User: The target is a DUF4248 domain-containing protein from Cytophagales.

Target sequence: MKREITKTEETGNKPEIFVLKPYNHKQLADFYGVCWLTFQRWVKKHDEEIGKKNGHFYSIKQVLIIFKIFGMPKRFKVSLSEVEEMFKAA

Starting nanobody, numbered sequentially: EVQLVESGGGLVQPGRSLTLSCAASGFTISDYIVGWYRQAPGKQRELVAAIIVNRILYADSVKGRFTISRDNAKNSIYLQMNSLRPEDTALYYCAALGIENLSLTYWGQGTQVTVSS

In silico complex, binder last:
């Protein structure tokens, strides 16, 4: 049965809750809307700053550095309350 | 020495505008998540505006009236407050959180904003 998502406020975006967590290479490439190989080229140019993955994923720190270098992907949603929680946890 | 120093607070009439400044020293502001908090008497401190990486976020109570900005050349952040209301009266704090060290936070001393006729 086909699902209709007319309440999502915009077309082409999934209703995603921002979650600052570790992500793998494929997930980050997808968030930026580029293929795996393209994202690999981006990261390789900045591998000194980003550092080596831990296994299959980038740590939270590495994800934030990637966001700093390339900008936060349009598909990511972040709320003020999430930023406030980050300050509280610090 | 690491510091955040707020300025620009004061007494203003409702409907007027005020610009707060926060000058950072001892660290590079662009490497940090930054924001403005406020605390009114008898109330909990609340985050009203923030810059995280390239996203700007506002509390619903100030959206459309307040604008946060960052000037990396001056190592400073600002809060432009338009259409001020009595309920905006509070002590306003500048805060920073390290992107490369999420346990590292800095806070300013605060600047008082009073909106009253």
């Amino acid at each position: 049965m086909k699902r209709e998502i007319t309440k999502t406020e915009e077309t082409g975006n999934k209703p995603e809750i921002f979650v600052l967590k570790p992500y793998n290479h494929k997930q980050l490439a997808d968030f930026y809307g580029v293929c795996w190989l393209t994202f690999q080229r981006w990261v390789k140019k900045h591998d000194e700053e980003i550092g080596k993955k831990n296994g299959h994923f980038y740590s939270i720190k590495q994800v934030l550095i990637i966001f700093k270098i390339f900008g936060m992907p349009k598909r990511f949603k972040v709320s003020l309350s999430e930023v406030e929680e980050m300050f509280k946890a610090a | 020495e690491v510091q955040l120093v707020e300025s620009g607070g004061g007494l203003v009439q409702p409907g007027r505008s005020l610009t707060l400044s926060c000058a950072a020293s001892g660290f590079t502001i662009s490497d940090y998540i930054v924001g403005w908090y406020r605390q009114a008497p008898g109330k909990q401190r609340e985050l009203v505006a923030a810059i995280i990486v390239n996203r700007i976020l506002y509390a619903d109570s100030v959206k459309g009236r307040f604008t946060i900005s960052r000037d990396n050349a001056k190592n400073s952040i600002y809060l432009q407050m338009n259409s001020l209301r009595p309920e905006d009266t509070a002590l306003y704090y500048c805060a920073a959180l390290g992107i490369e060290n999420l346990s590292l936070t800095y806070w300013g001393q605060g600047t008082q904003v009073t909106v009253s006729s």

Expert: All structures and binding outcomes here are computed predictions, with no experiments behind them.

User: Suppose the binder takes Ser30 to Trp, Ile52 to Val and Val53 to Trp. What happens to binding?

Expert: On the target, Ser30 grazes Lys68, Ile52 rests against Met72 and Val83, and Val53 meets Phe67 and Met72. Predicted binding decreases. Trp53 adds target Lys68, but Val52 loses Met72 and Trp30 finds no steady partner. Tryptophan may be too bulky at 53.

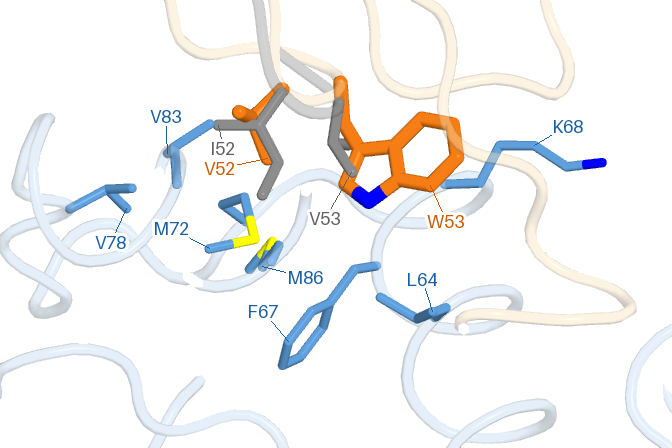
Val53 to Trp and Ile52 to Val near target Phe67, Met72 and Val83, with old side chains gray, new ones orange and target residues blue. Each close-up shows one of several predicted models, with close polar atoms joined by dashes; the text counts only contacts that most of the models share.

User: How would binding shift with Ala50 to Ser, Leu97 to Asp and Ser103 to Asn?

Expert: Leu97 in CDR3 lies against target Met86 and Phe87, while the other two hardly make contact. Binding would likely weaken sharply. No reliable complex emerges, plausibly because burying a charge against that hydrophobic patch is costly.

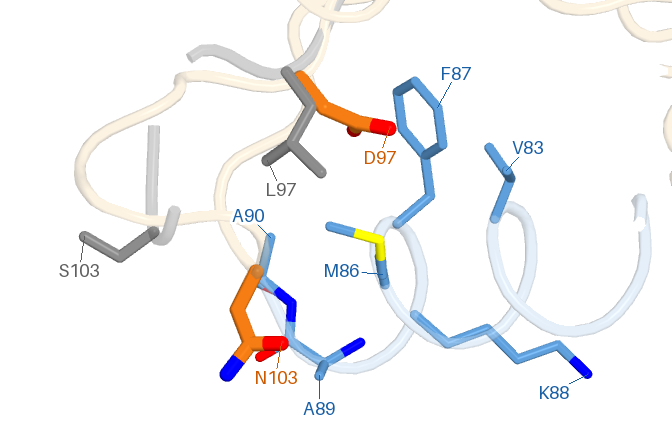
Leu97 to Asp and Ser103 to Asn, overlaid on the parent's pose, near target Met86, Phe87 and Ala90.

User: Is the mutant with Val53 to Tyr, Glu100 to Trp and Leu102 to Ile predicted to improve on the parent?

Expert: Val53 touches target Phe67 and Met72, Glu100 touches Ile65, and Leu102 touches Leu64. No, it is a predicted step backward. Both aromatics reach more of the target, but Ile102 loosens against Leu64. Extra contact need not mean better fit.

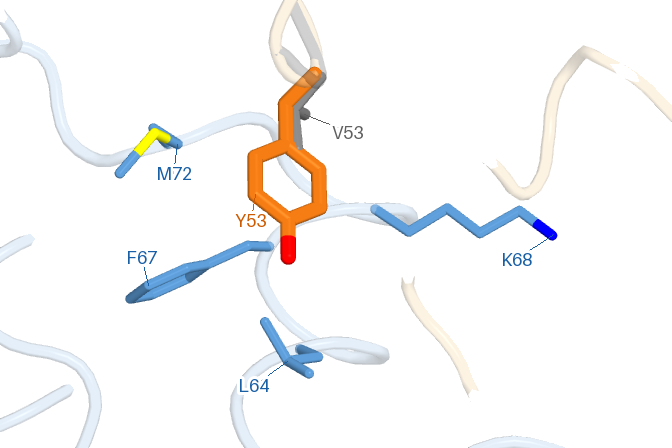
Val53 to Tyr beside target Leu64, Phe67, Lys68 and Met72.

User: What happens with Ala50 to Gly, Arg55 to Asn and Leu97 to Asn?

Expert: Arg55 in CDR2 lies on target Met72 and hydrogen-bonds to the backbone of Pro73 and Phe76. Leu97 covers target Met86 and Phe87, and Ala50 skims Leu80 and Val83. Predicted binding decreases greatly. Asn55 loses those bonds and Asn97 only brushes Phe87. Either loss could be responsible.

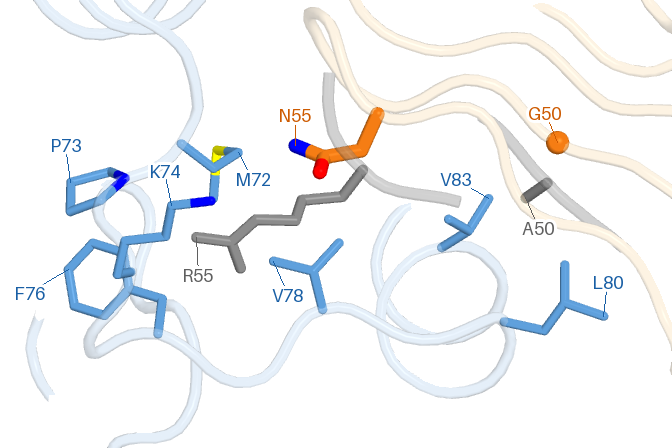
Arg55 to Asn and Ala50 to Gly near target Met72, Pro73, Phe76 and Leu80.

User: How would binding shift with Asp31 to Thr, Arg55 to Ile and Leu57 to Ile?

Expert: Asp31 in CDR1 forms a salt bridge with target Lys68, Arg55 holds the target's loop backbone, and Leu57 meets its Val78 and Leu80. Binding would likely weaken greatly. Both isoleucines make hydrophobic contacts, but Asp31's bridge and Arg55's bonds vanish. Nonpolar packing apparently cannot replace them, even with binder Glu100 now pairing with Lys68.

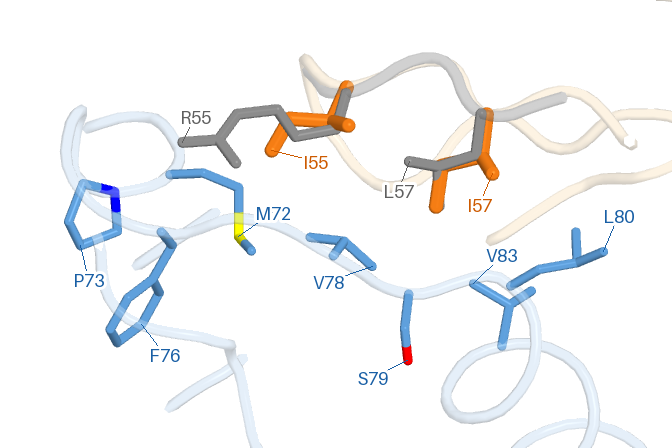
Arg55 to Ile and Leu57 to Ile near target Met72, Val78 and Leu80.

User: Would Arg55 to Ile, Ala96 to Thr and Leu102 to Trp beat the parent?

Expert: Arg55 bonds to the target loop, Ala96 grazes target Phe87, and Leu102 meets Leu64. No, a large step backward is predicted. Trp102 spreads across target Ile60, Leu64 and Met86, but binder positions 54 and 55 lose their hydrogen bonds to the loop, the likeliest cost.

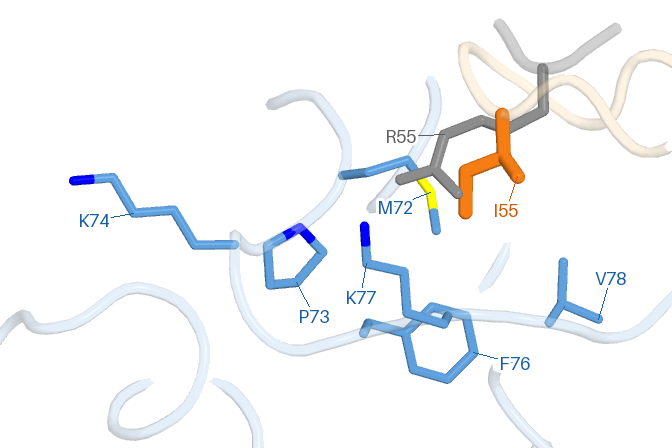
Arg55 to Ile beside target Met72, Pro73, Phe76 and Val78.

User: Suppose the edits are Arg55 to Tyr, Ala59 to Tyr and Thr105 to Val. What happens?

Expert: Arg55 bonds to target Pro73 and Phe76, Ala59 skims Leu80, and Thr105 leans on Phe87. Predicted binding decreases. Tyr59 settles against target Leu80 and Val105 adds Ala90. Tyr55 keeps the Phe76 bond but loses Pro73, suggesting that tyrosine only partly substitutes for arginine.

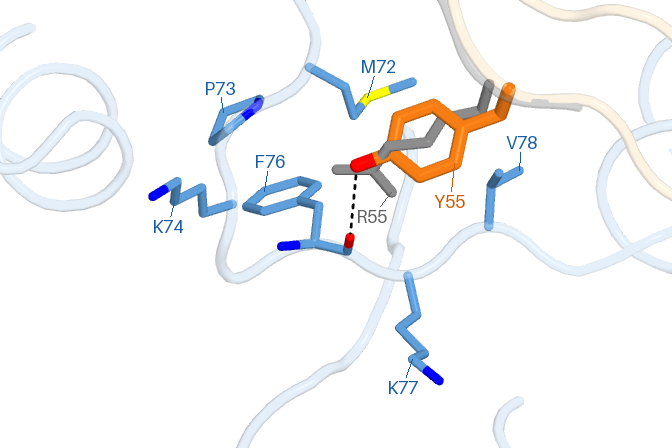
Arg55 to Tyr beside target Met72, Pro73, Phe76 and Val78.

User: How would binding respond to Asp31 to Arg, Tyr58 to His and Ala96 to Pro?

Expert: Asp31 pairs with target Lys68, while Tyr58 and Ala96 lightly touch Leu80 and Phe87, respectively. Binding would probably weaken severely, and no dependable complex is modelled. Arginine may repel the lysine, and proline may distort the base of CDR3.

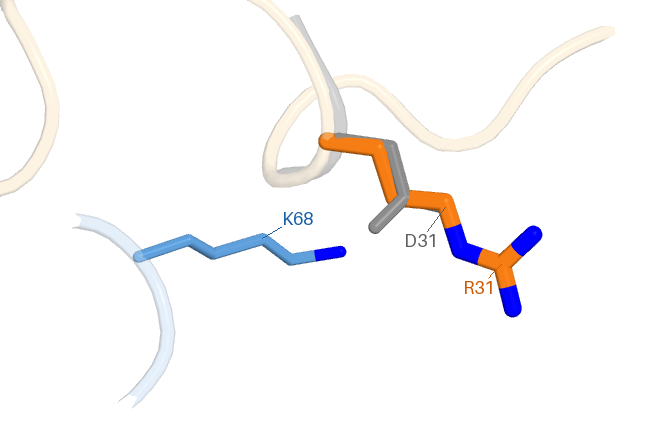
Asp31 to Arg, overlaid on the parent's pose, beside target Lys68.

User: Is the mutant with Tyr58 to Phe, Glu100 to Asp and Thr105 to Leu an improvement?

Expert: Tyr58 grazes target Leu80, Glu100 meets Ile65, and Thr105 meets Phe87. No, it is predicted to be roughly equal, so the parent stays. Those contacts persist and Leu105 adds target Ala90. These substitutions seem to preserve the existing fit.

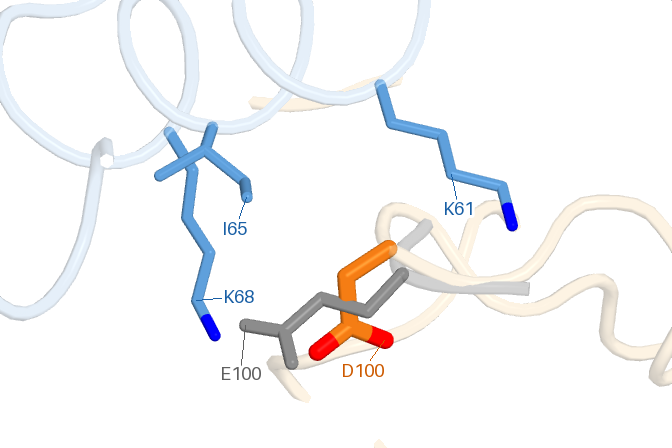
Glu100 to Asp near target Lys61, Ile65 and Lys68.

User: What happens to binding with Arg55 to Glu, Ala95 to Trp and Leu102 to Ile?

Expert: Arg55 grips the target loop, Ala95 sits against target Phe87, and Leu102 touches Leu64. Predicted binding decreases steeply, leaving no trustworthy arrangement. Glutamate cannot donate hydrogen bonds to backbone carbonyls as arginine does, and Trp95 may crowd Phe87.

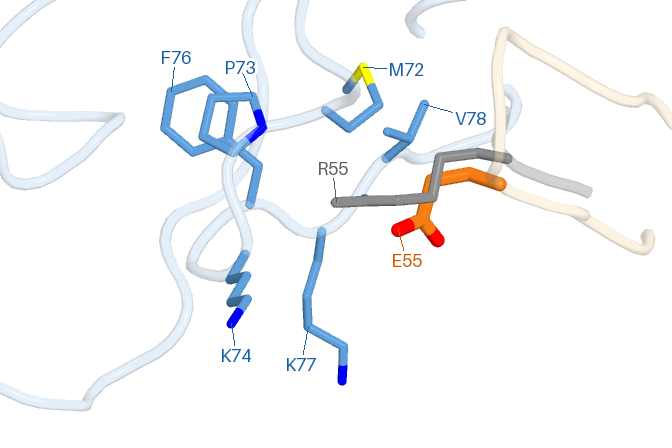
Arg55 to Glu near target Met72, Pro73, Lys74 and Phe76.

User: How would binding shift with Ile52 to Val, Ala59 to Arg and Glu100 to Tyr?

Expert: Ile52 contacts target Met72 and Val83, Ala59 scarcely reaches Leu80, and Glu100 rests on Ile65. Binding would probably strengthen, and this mutant becomes the parent. Tyr100 hydrogen-bonds to target Glu49 and lies against Ile65 and Lys68. Arg59 engages target Leu80, while Val52 makes only light contact. Tyrosine's ring and hydroxyl plausibly suit this partly polar site, though no edit is tested alone.

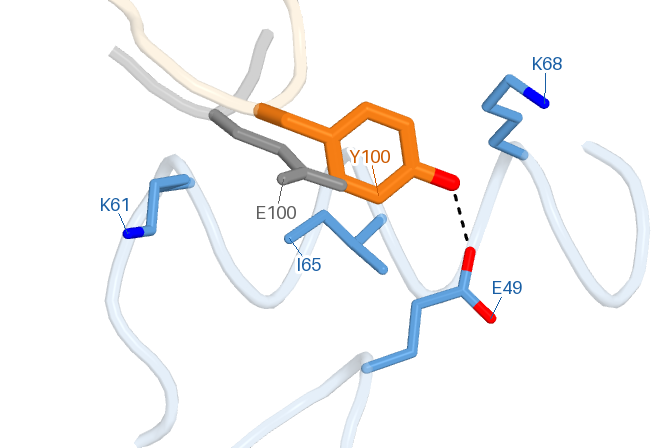
Glu100 to Tyr among target Glu49, Lys61, Ile65 and Lys68.

User: Do Ser30 to Ala, Leu57 to Ile and Tyr58 to Phe improve on this parent?

Expert: Leu57 lies on target Val78 and Leu80, while Ser30 brushes Lys68 and Tyr58 brushes Leu80. No, predicted binding is about equal, and the edits are dropped. Each new residue keeps the same partners, as might be expected of conservative changes.

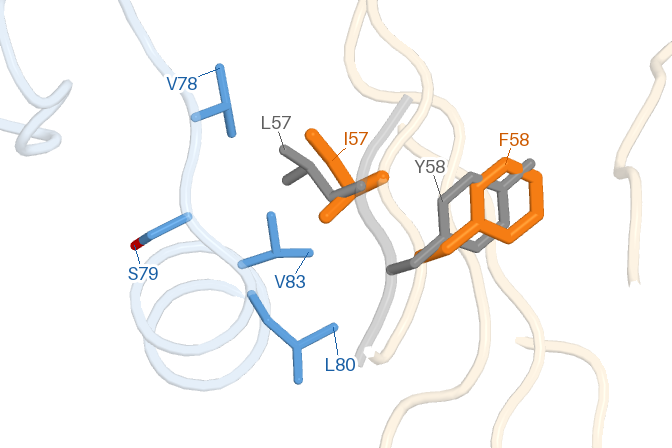
Leu57 to Ile and Tyr58 to Phe near target Val78 and Leu80.

User: Suppose the binder takes Asn54 to Phe, Leu97 to Gln and Leu102 to Val. What happens?

Expert: Asn54 now only skims target Gly71 and Met72. Leu97 covers target Met86 and Phe87, and Leu102 meets Ile60, Lys61 and Leu64. Predicted binding decreases sharply, with no convincing complex. A polar residue at 97 is again suspect, though shortening 102 could also remove packing.

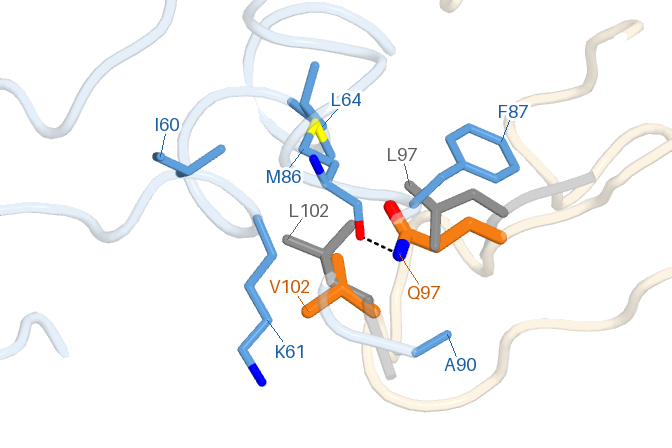
Leu97 to Gln and Leu102 to Val near target Leu64, Met86 and Phe87.

User: How would binding change with Arg55 to Trp, Tyr58 to Val and Leu97 to Asp?

Expert: Arg55 bonds to the target loop, Tyr58 grazes target Leu80, and Leu97 rests on Met86 and Phe87. Binding would likely weaken greatly. The binder cannot be placed reliably, perhaps because a polar anchor and a hydrophobic one go together.

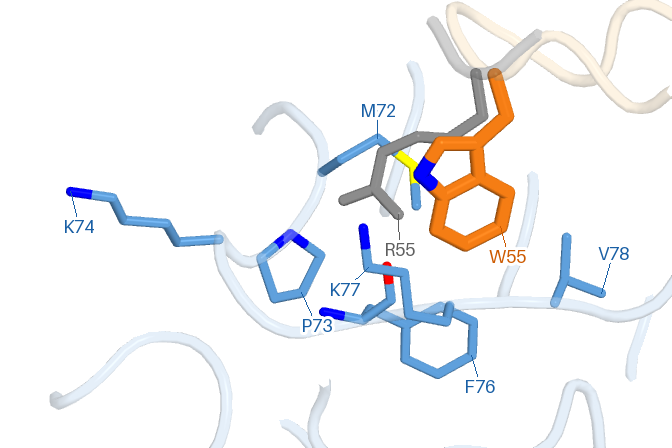
Arg55 to Trp near target Met72, Pro73 and Phe76.

User: Would Ser30 to Met, Leu57 to Ala and Ile99 to Leu be an improvement?

Expert: Ser30 skims target Lys68, Leu57 meets Val78 and Leu80, and Ile99 spans Leu64 and Ile65. No, the prediction is a step backward. Ala57 keeps its partners but offers less surface, and Leu99 loses target Ile65. Thinner packing at either site may explain it.

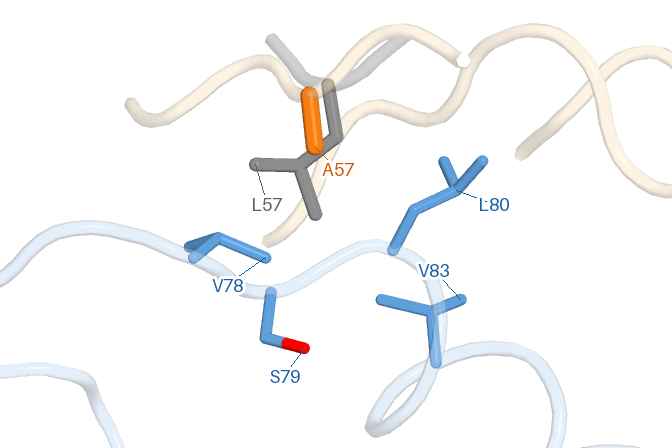
Leu57 to Ala beside target Val78, Ser79, Leu80 and Val83.

User: What happens with Ser30 to Thr, Asn54 to Ser and Leu57 to Met?

Expert: Ser30 lightly touches target Lys68, Asn54 skims Gly71 and Met72, and Leu57 lies on Val78 and Leu80. Predicted binding increases, making this mutant the parent. Met57 keeps those partners and adds target Ser79 and Val83, while binder Val53 regains Met72. Thr30 and Ser54 stay peripheral. Methionine's flexible reach may help, although the edits are not separated.

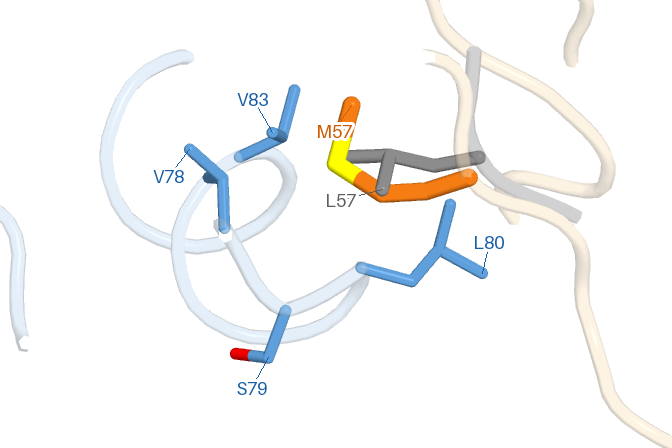
Leu57 to Met beside target Val78, Ser79, Leu80 and Val83.

User: How would binding shift with Val53 to Trp, Ile99 to Phe and Tyr100 to Trp?

Expert: Val53 contacts target Phe67, Lys68 and Met72, Ile99 covers Leu64 and Ile65, and Tyr100 bonds to Glu49. Binding would likely weaken severely, and no credible complex appears. Three larger side chains may overcrowd the same target helix, and tyrosine's hydroxyl is lost.

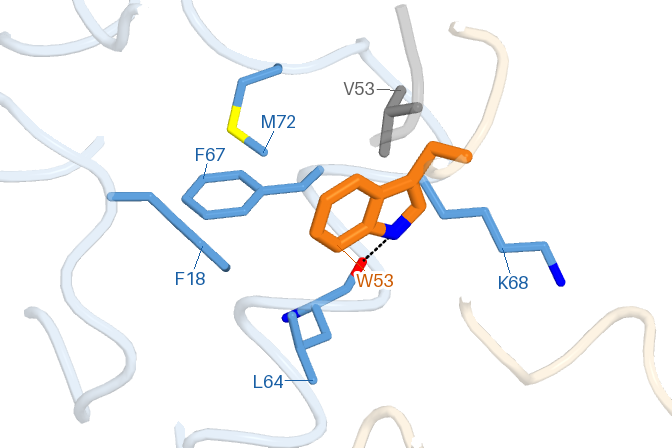
Val53 to Trp near target Leu64, Phe67, Lys68 and Met72.

User: Which design comes out best overall?

Expert: It carries Ser30 to Thr, Ile52 to Val, Asn54 to Ser, Leu57 to Met, Ala59 to Arg and Glu100 to Tyr. Its complex is modelled with confidence, and its predicted binding is far better than the starting design's.

Final sequence: EVQLVESGGGLVQPGRSLTLSCAASGFTITDYIVGWYRQAPGKQRELVAAIVVSRIMYRDSVKGRFTISRDNAKNSIYLQMNSLRPEDTALYYCAALGIYNLSLTYWGQGTQVTVSS

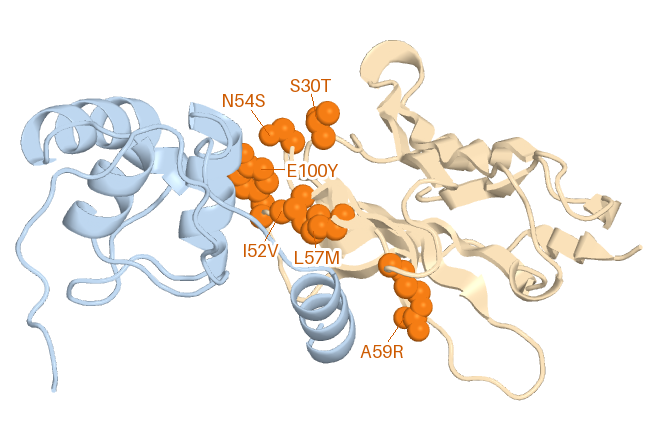
The whole final complex, with the target pale blue, the binder pale orange and side chains that differ from the start as orange spheres.

User: What does this target want from a binder?

Expert: The edits come in groups, so individual roles are inferred. The predictions favor two binder anchors: Arg55, donating hydrogen bonds to the target's loop backbone at Pro73, Lys74 and Phe76, and hydrophobic Leu97 against target Met86 and Phe87. Binder Tyr37, Ala95, Thr105 and Trp107 also surround Phe87, while framework Leu47 covers target Leu80, Val83 and Glu84.

Around these, they favor an acidic residue at 31 facing target Lys68, compact valine at 53, methionine at 57 along target Val78 to Val83, and tyrosine at 100 reaching target Glu49. Aliphatic Ile99 and Leu102 suit the target helix around Leu64. Binder positions 30 and 58 appear to tolerate conservative changes.

The predictions argue against replacing Arg55, making 97 polar or charged, and putting large aromatics at 53. On thinner evidence, they also disfavor reversing the charge at 31, enlarging 95 and placing proline at 96.